The starting design is a helical minibinder of 92 residues that sits against loops and strands of an SH3 domain-containing protein from Actinomycetes. Every structure and binding verdict here comes from computation, not from experiment.

Target: MSADEVVAAADHEIPDRRPIQVGPGDVVEVGERDTTWPAFVFVTTPSGSGWVPERQLSDDRPRATVLRHYDTQELPVSAGEALTVTADDPESGWSWCVNAAGRAGWVPHSALRRRATT

Starting design: SKPPSQFTSSELLEALEEAAREGVSFAAIRPLLLAIAEKLAQGIFMPQGYVAVKKALAELVKDPEKKKALESGAIKTFEQLAELVRELARSQ

Predicted structure:
Amino acid sequence: MSADEVVAAADHEIPDRRPIQVGPGDVVEVGERDTTWPAFVFVTTPSGSGWVPERQLSDDRPRATVLRHYDTQELPVSAGEALTVTADDPESGWSWCVNAAGRAGWVPHSALRRRATT
Amino acid sequence: SKPPSQFTSSELLEALEEAAREGVSFAAIRPLLLAIAEKLAQGIFMPQGYVAVKKALAELVKDPEKKKALESGAIKTFEQLAELVRELARSQ
């Protein structure tokens, strides 16, 4: 597997917040859509709440069935930090990244840049 | 027109950013601040929205200790930011 190396272009600060995981067959309450990240809708489950790409969900409202697994874990980064991208989601505009300490989570594309080439 | 309690988090952020650009007083936007605090307490902001709220508030705040807290990373949770926003809504 070829992993892309990127550099954090800006700080990506996250509040301390418990991530949730949703899996196929889960029923979730669907709330508002984000205007900055329009792929995302807010979902509420018995175990917590978080932002999930709408394509992970059935079309039913106000409750949807989860179609595919999604982990809402985000990765805080500092400007200049080197990261490895191990999965990319161009529709949502986020990448799953791993830092030097081995911690992983979603980082928005706006907080990343590729290494400069000559 | 709908009250701020019916706005989405994105609509609330946009309104706050406009207030910051205009230099509007906290008294003039108290209902907006209370609605923002409610959404923060529920966790209904993307991280970029959380950061943008802190930035917009830092532009409006006169109190140097609160400004420093907003700029320094001292506020770590949605609940902590919500409490600060409620504090600002009570002040002038």

The binder's loop from G43 to M46 lies at the center of the interface, reaching the target's aromatic residues W37, F40, F42, W51 and W94. On one side, binder helices 1 and 2 meet the target stretch from E32 to T35. On the other, helices 3 and 5 meet target residues E13 to R17. Each step makes one substitution in the parent sequence, meaning the best binder so far, and is compared with it.

Q: Binder M46, in the central loop, nestles among target D34, W37, F40, W51 and W94. What does M46->Q do?

A: The variant ranks lower, and its placement on the target is uncertain. Glutamine has a similar length, but its polar amide probably suits this aromatic pocket less well than methionine does. M46 stays.

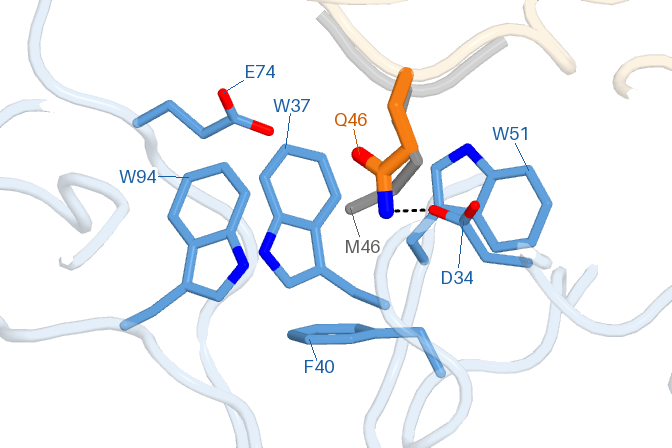
M46->Q, with the old side chain in gray, the new one in orange, and target D34, W37, F40, W51, E74 and W94 in blue. Dashes in these pictures mark polar contacts in a single prediction; the text follows the consensus of the predictions, so the two can differ.

Q: In helix 3, binder Y50 rests against target P15. How does Y50->N fare?

A: Predicted binding is much weaker, so Y50 remains. No reliable arrangement of the complex emerges, but aromatic rings often stack well on proline, and a short amide is likely a poor replacement.

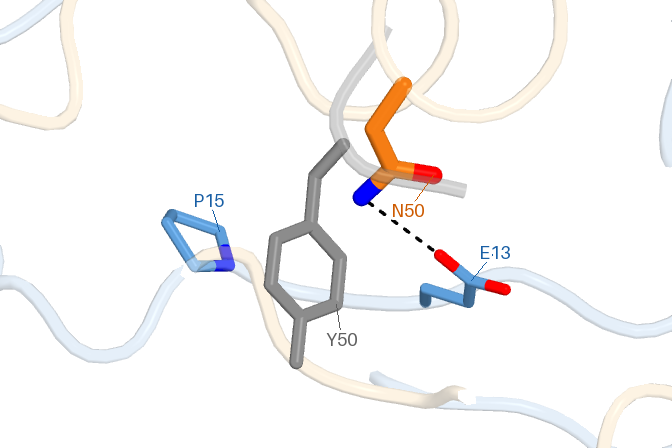
Y50->N beside target E13 and P15.

Q: Binder F78, in helix 5, leans on target P15 and R17. What follows from F78->I?

A: Predicted affinity is lower, and the new contacts cannot be assigned with confidence. Isoleucine is also hydrophobic, which suggests that the ring's flat shape or reach matters. The parent sequence keeps F78.

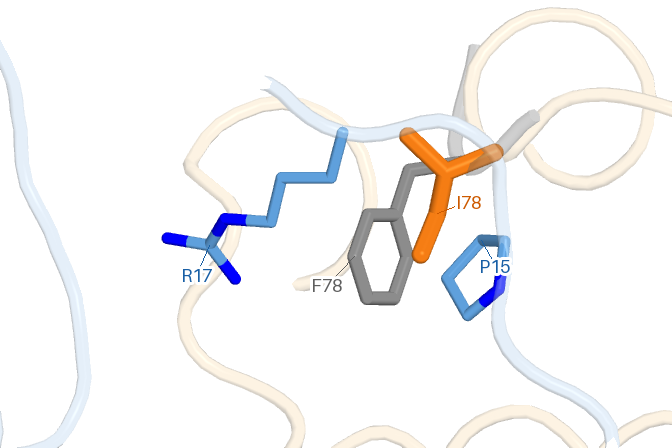
F78->I, laid onto the parent's pose, near target P15 and R17.

Q: Binder F45, in the central loop, hydrogen bonds through its backbone to target W51. What is the effect of F45->G?

A: It ranks far lower, without a dependable pose, and is dropped. Glycine could make the same backbone bond, so that contact does not explain the result. Its flexibility may loosen the loop.

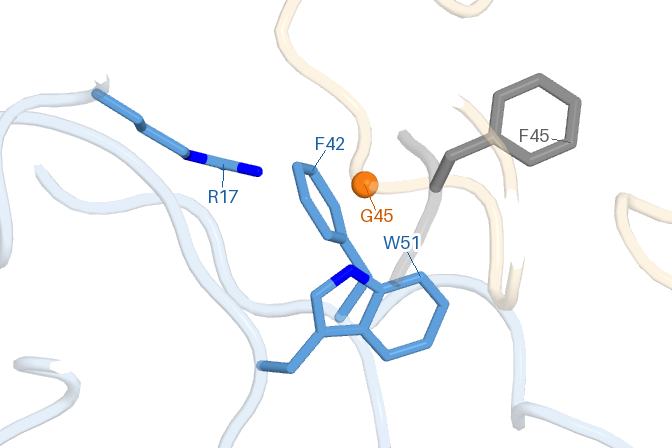
F45->G, laid onto the parent's pose, with target R17, F42 and W51.

Q: M46->I changes the binder methionine that touches target D34, W37, F40, W51 and W94. How does it compare?

A: Predicted affinity is far lower, and the binding geometry is unresolved. Together with the glutamine result, this suggests that the pocket prefers a side chain that is both nonpolar and unbranched. M46 is retained.

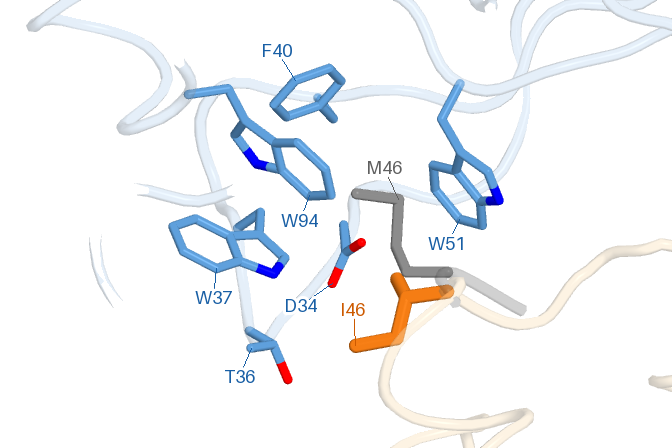
M46->I among target D34, T36, W37, F40, W51 and W94.

Q: Binder T8, in the loop before helix 1, touches target E32. What happens with T8->N?

A: Predicted binding is essentially unchanged. Asparagine also touches target E32, so either small polar residue seems to serve. The parent sequence continues with T8.

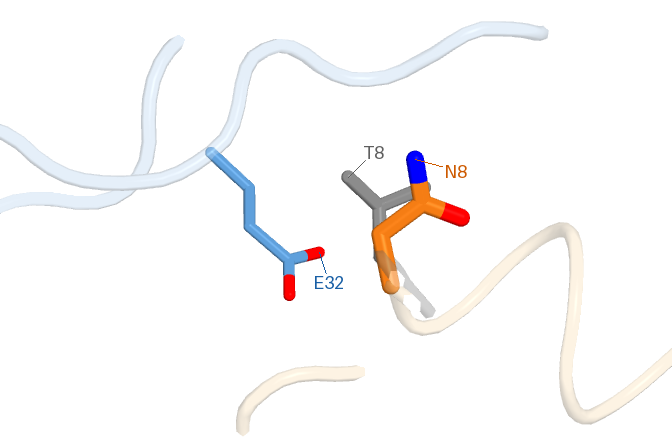
T8->N next to target E32.

Q: Y50->T puts threonine in place of the binder ring that lies on target P15. Where does it rank?

A: It ranks lower and is set aside, with no trustworthy picture of its contacts. Like asparagine, threonine probably covers too little of the proline.

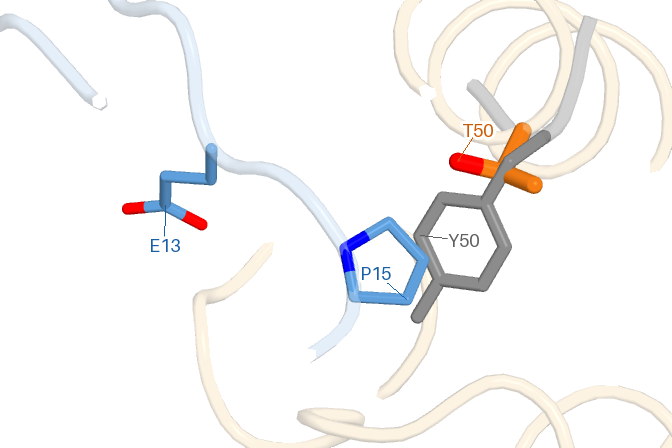
Y50->T with target E13 and P15.

Q: Binder S9, in helix 1, hydrogen bonds to target E32 through both backbone and side chain. What comes of S9->N?

A: The variant has much weaker predicted binding and cannot be placed reliably. Serine's short hydroxyl may let both bonds reach the carboxylate at once, a geometry that a longer amide could upset. S9 stays.

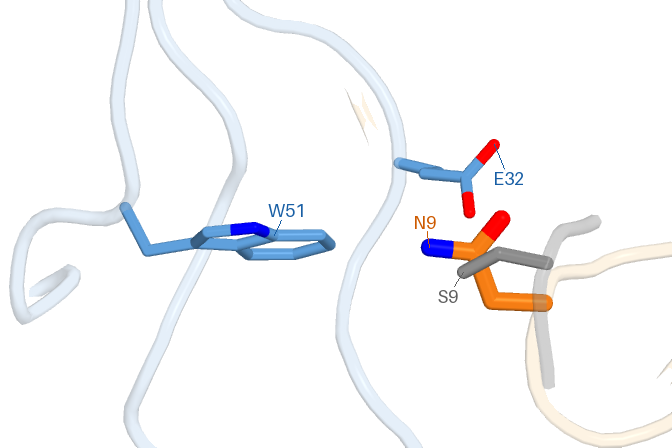
S9->N, laid onto the parent's pose, near target E32 and W51.

Q: Binder Q48, in helix 3, lies against target W37. How does Q48->V fare?

A: Predicted affinity is lower, so valine is not adopted. The pose is uncertain, but this short, branched residue may fail to reach the tryptophan, and it is also less at home in a helix.

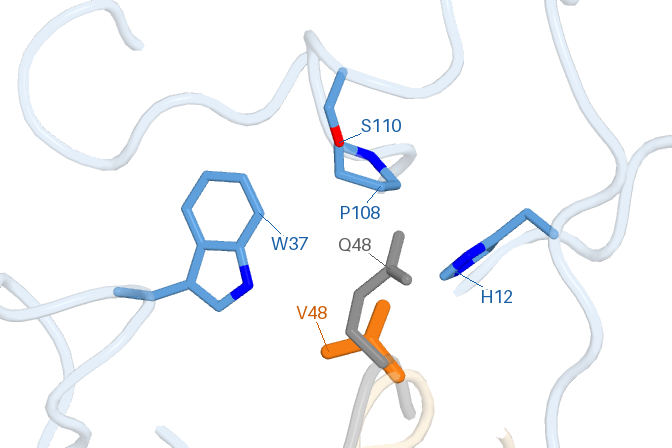
Q48->V with target H12, W37, P108 and S110.

Q: What does Y50->E do at the binder position that contacts target P15?

A: It ranks lower, leaving the docking in doubt. Glutamate offers the proline no ring, and its charge may be unwelcome near target E13. Y50 is kept.

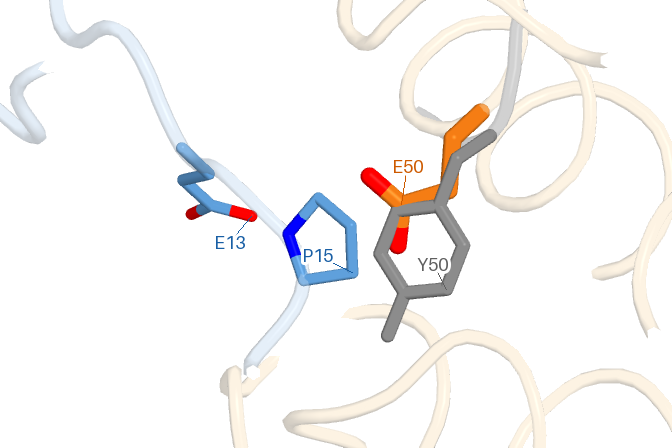
Y50->E near target E13 and P15.

Q: Binder K39, in helix 2, forms a salt bridge with target E32. What follows from K39->M?

A: Predicted binding is weaker, and no clear binding mode emerges. Methionine keeps a long chain but has no charge, so losing the salt bridge is the likely cost. K39 remains.

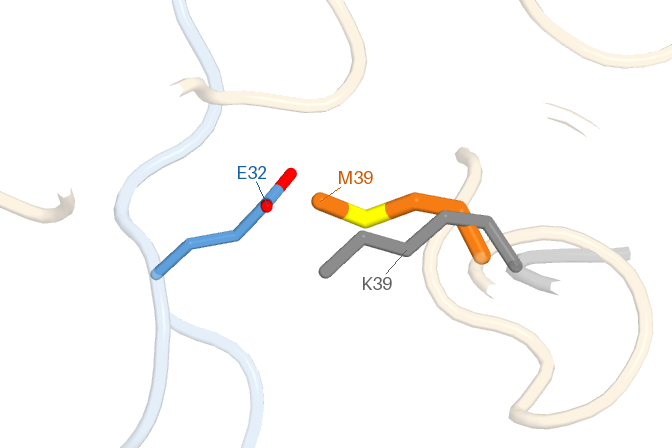
K39->M beside target E32.

Q: K39->T replaces the same binder lysine, the charge partner of target E32. How does it compare?

A: This variant ranks far lower and is discarded. Its contacts are uncertain, though giving up length as well as charge plausibly explains the large drop.

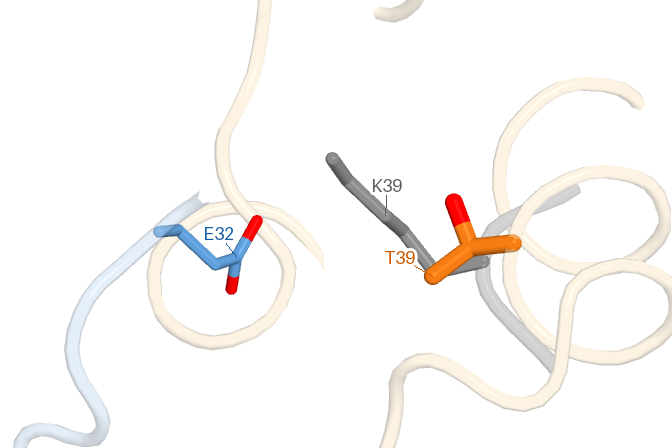
K39->T near target E32.

Q: Binder S10, in helix 1, hydrogen bonds to target D34 and to the side chain and backbone of target T35, on which it also rests. What happens with S10->Y?

A: Predicted affinity is lower, with the complex poorly defined. Tyrosine carries its hydroxyl on a bulky ring, probably too far out for these close bonds. The parent sequence keeps S10.

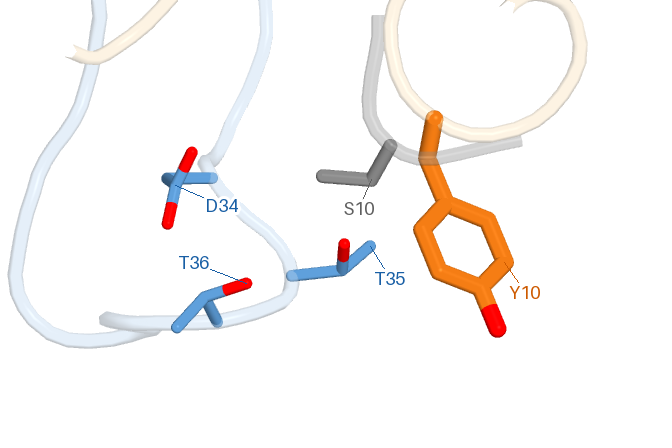
S10->Y with target D34, T35 and T36.

Q: K39->R puts arginine where the binder's lysine pairs with target E32. Where does it rank?

A: It ranks lower even though the charge is preserved, and K39 stays. There is no reliable pose to show why. Lysine's particular reach and compact charged tip may both matter.

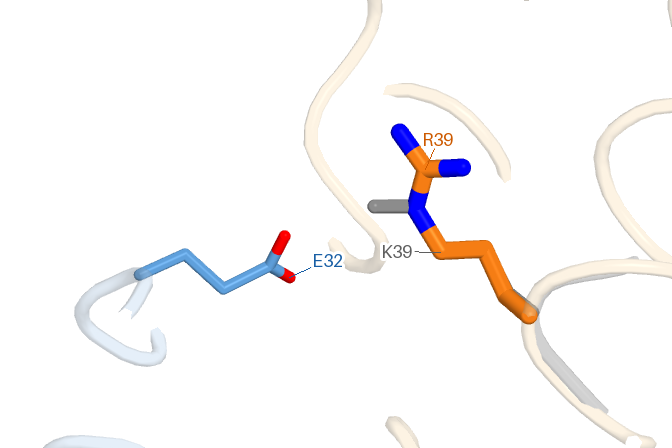
K39->R next to target E32.

Q: Q48->Y replaces the binder glutamine that touches target W37. What is the effect?

A: Predicted binding is much stronger, and this variant becomes the parent sequence. Y48 lies against target D34, T36 and W37 and hydrogen bonds to the first two. The ring probably supplies a broad contact surface while holding its hydroxyl within reach of polar partners, neither of which valine could do.

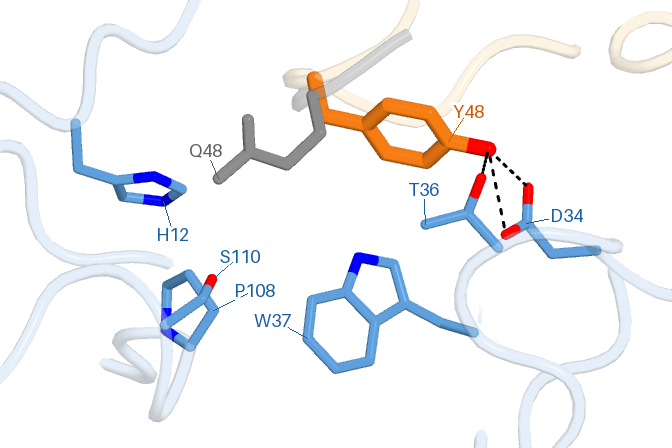
Q48->Y with target H12, D34, T36, W37, P108 and S110.

Q: Binder Y48 now touches target D34, T36 and W37, with hydrogen bonds to D34 and T36. What does Y48->R do?

A: It ranks lower, so Y48 is carried forward. Arginine still touches target T36 and W37, but it loses the hydrogen bonds and, despite its charge, does not engage target D34. A rigid ring with a hydroxyl appears to fit better than a flexible cation.

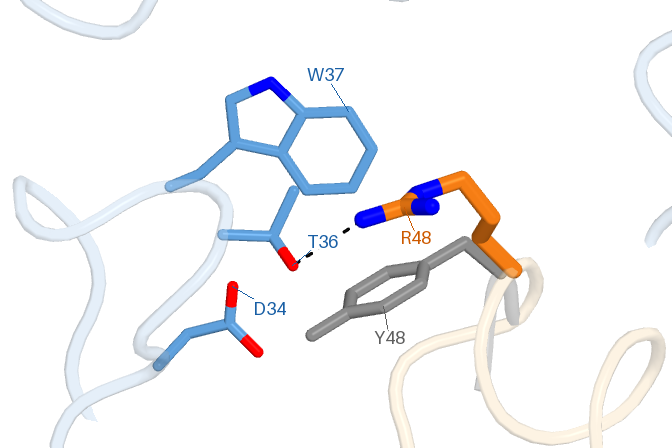
Y48->R beside target D34, T36 and W37.

Q: Binder P47, at the start of helix 3, contacts target I14, P15 and E74. How does P47->S fare?

A: Predicted affinity is far higher, and the substitution joins the parent sequence. S47 still touches target I14, gives up target P15, and hydrogen bonds to target E74. The gain likely comes from offering that carboxylate a donor, which proline lacks. Elsewhere, binder S10 no longer rests on target T35, although it still hydrogen bonds to it.

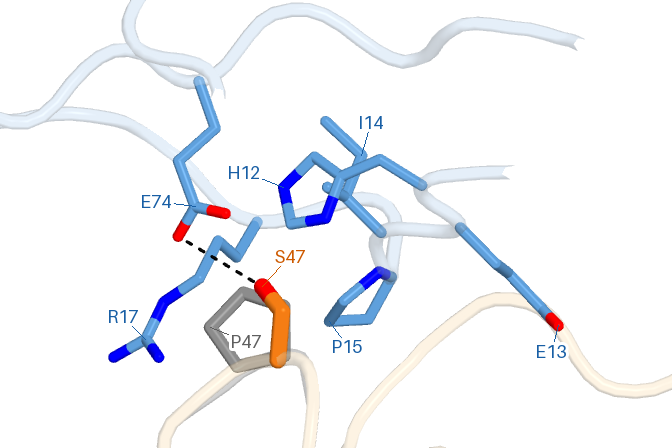
P47->S among target H12, E13, I14, P15, R17 and E74.

The best design overall carries P47->S + Q48->Y. It ranks far higher than the start, and its interface is predicted with confidence.

Final design: SKPPSQFTSSELLEALEEAAREGVSFAAIRPLLLAIAEKLAQGIFMSYGYVAVKKALAELVKDPEKKKALESGAIKTFEQLAELVRELARSQ

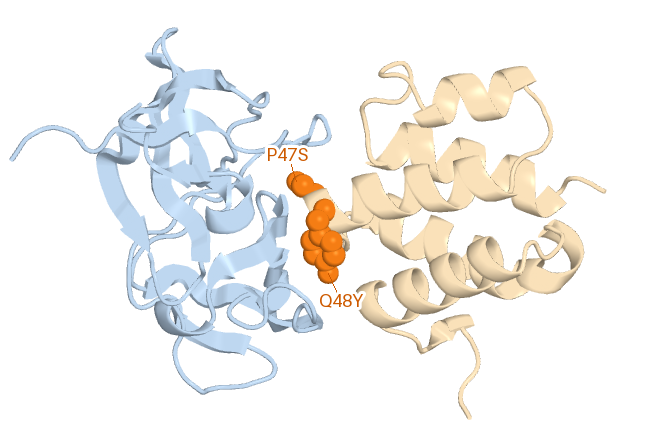
The final complex, with the target in pale blue, the binder in pale orange, and the changed binder side chains S47 and Y48 as orange spheres.

For this target, the predictions favor a binder that places a flexible, unbranched, nonpolar side chain, M46, against target W37, F40 and W51. Next to it, they favor a small hydrogen bond donor at binder position 47 for target E74, and tyrosine at 48 for target D34, T36 and W37. Aromatic rings at binder positions 50 and 78 suit target P15. The target stretch from E32 to T35 is best served by serines at binder positions 9 and 10 and lysine at 39, while position 8 accepts threonine or asparagine. Binder F45 is also worth keeping, although its contacts in the final complex are backbone bonds to target R17 and W51.

In the binder, the predictions argue against glycine at 45, polar or branched replacements at 46, valine or arginine at 48, removing the rings at 50 and 78, enlarging the serines at 9 and 10, and exchanging K39, even for another positive residue.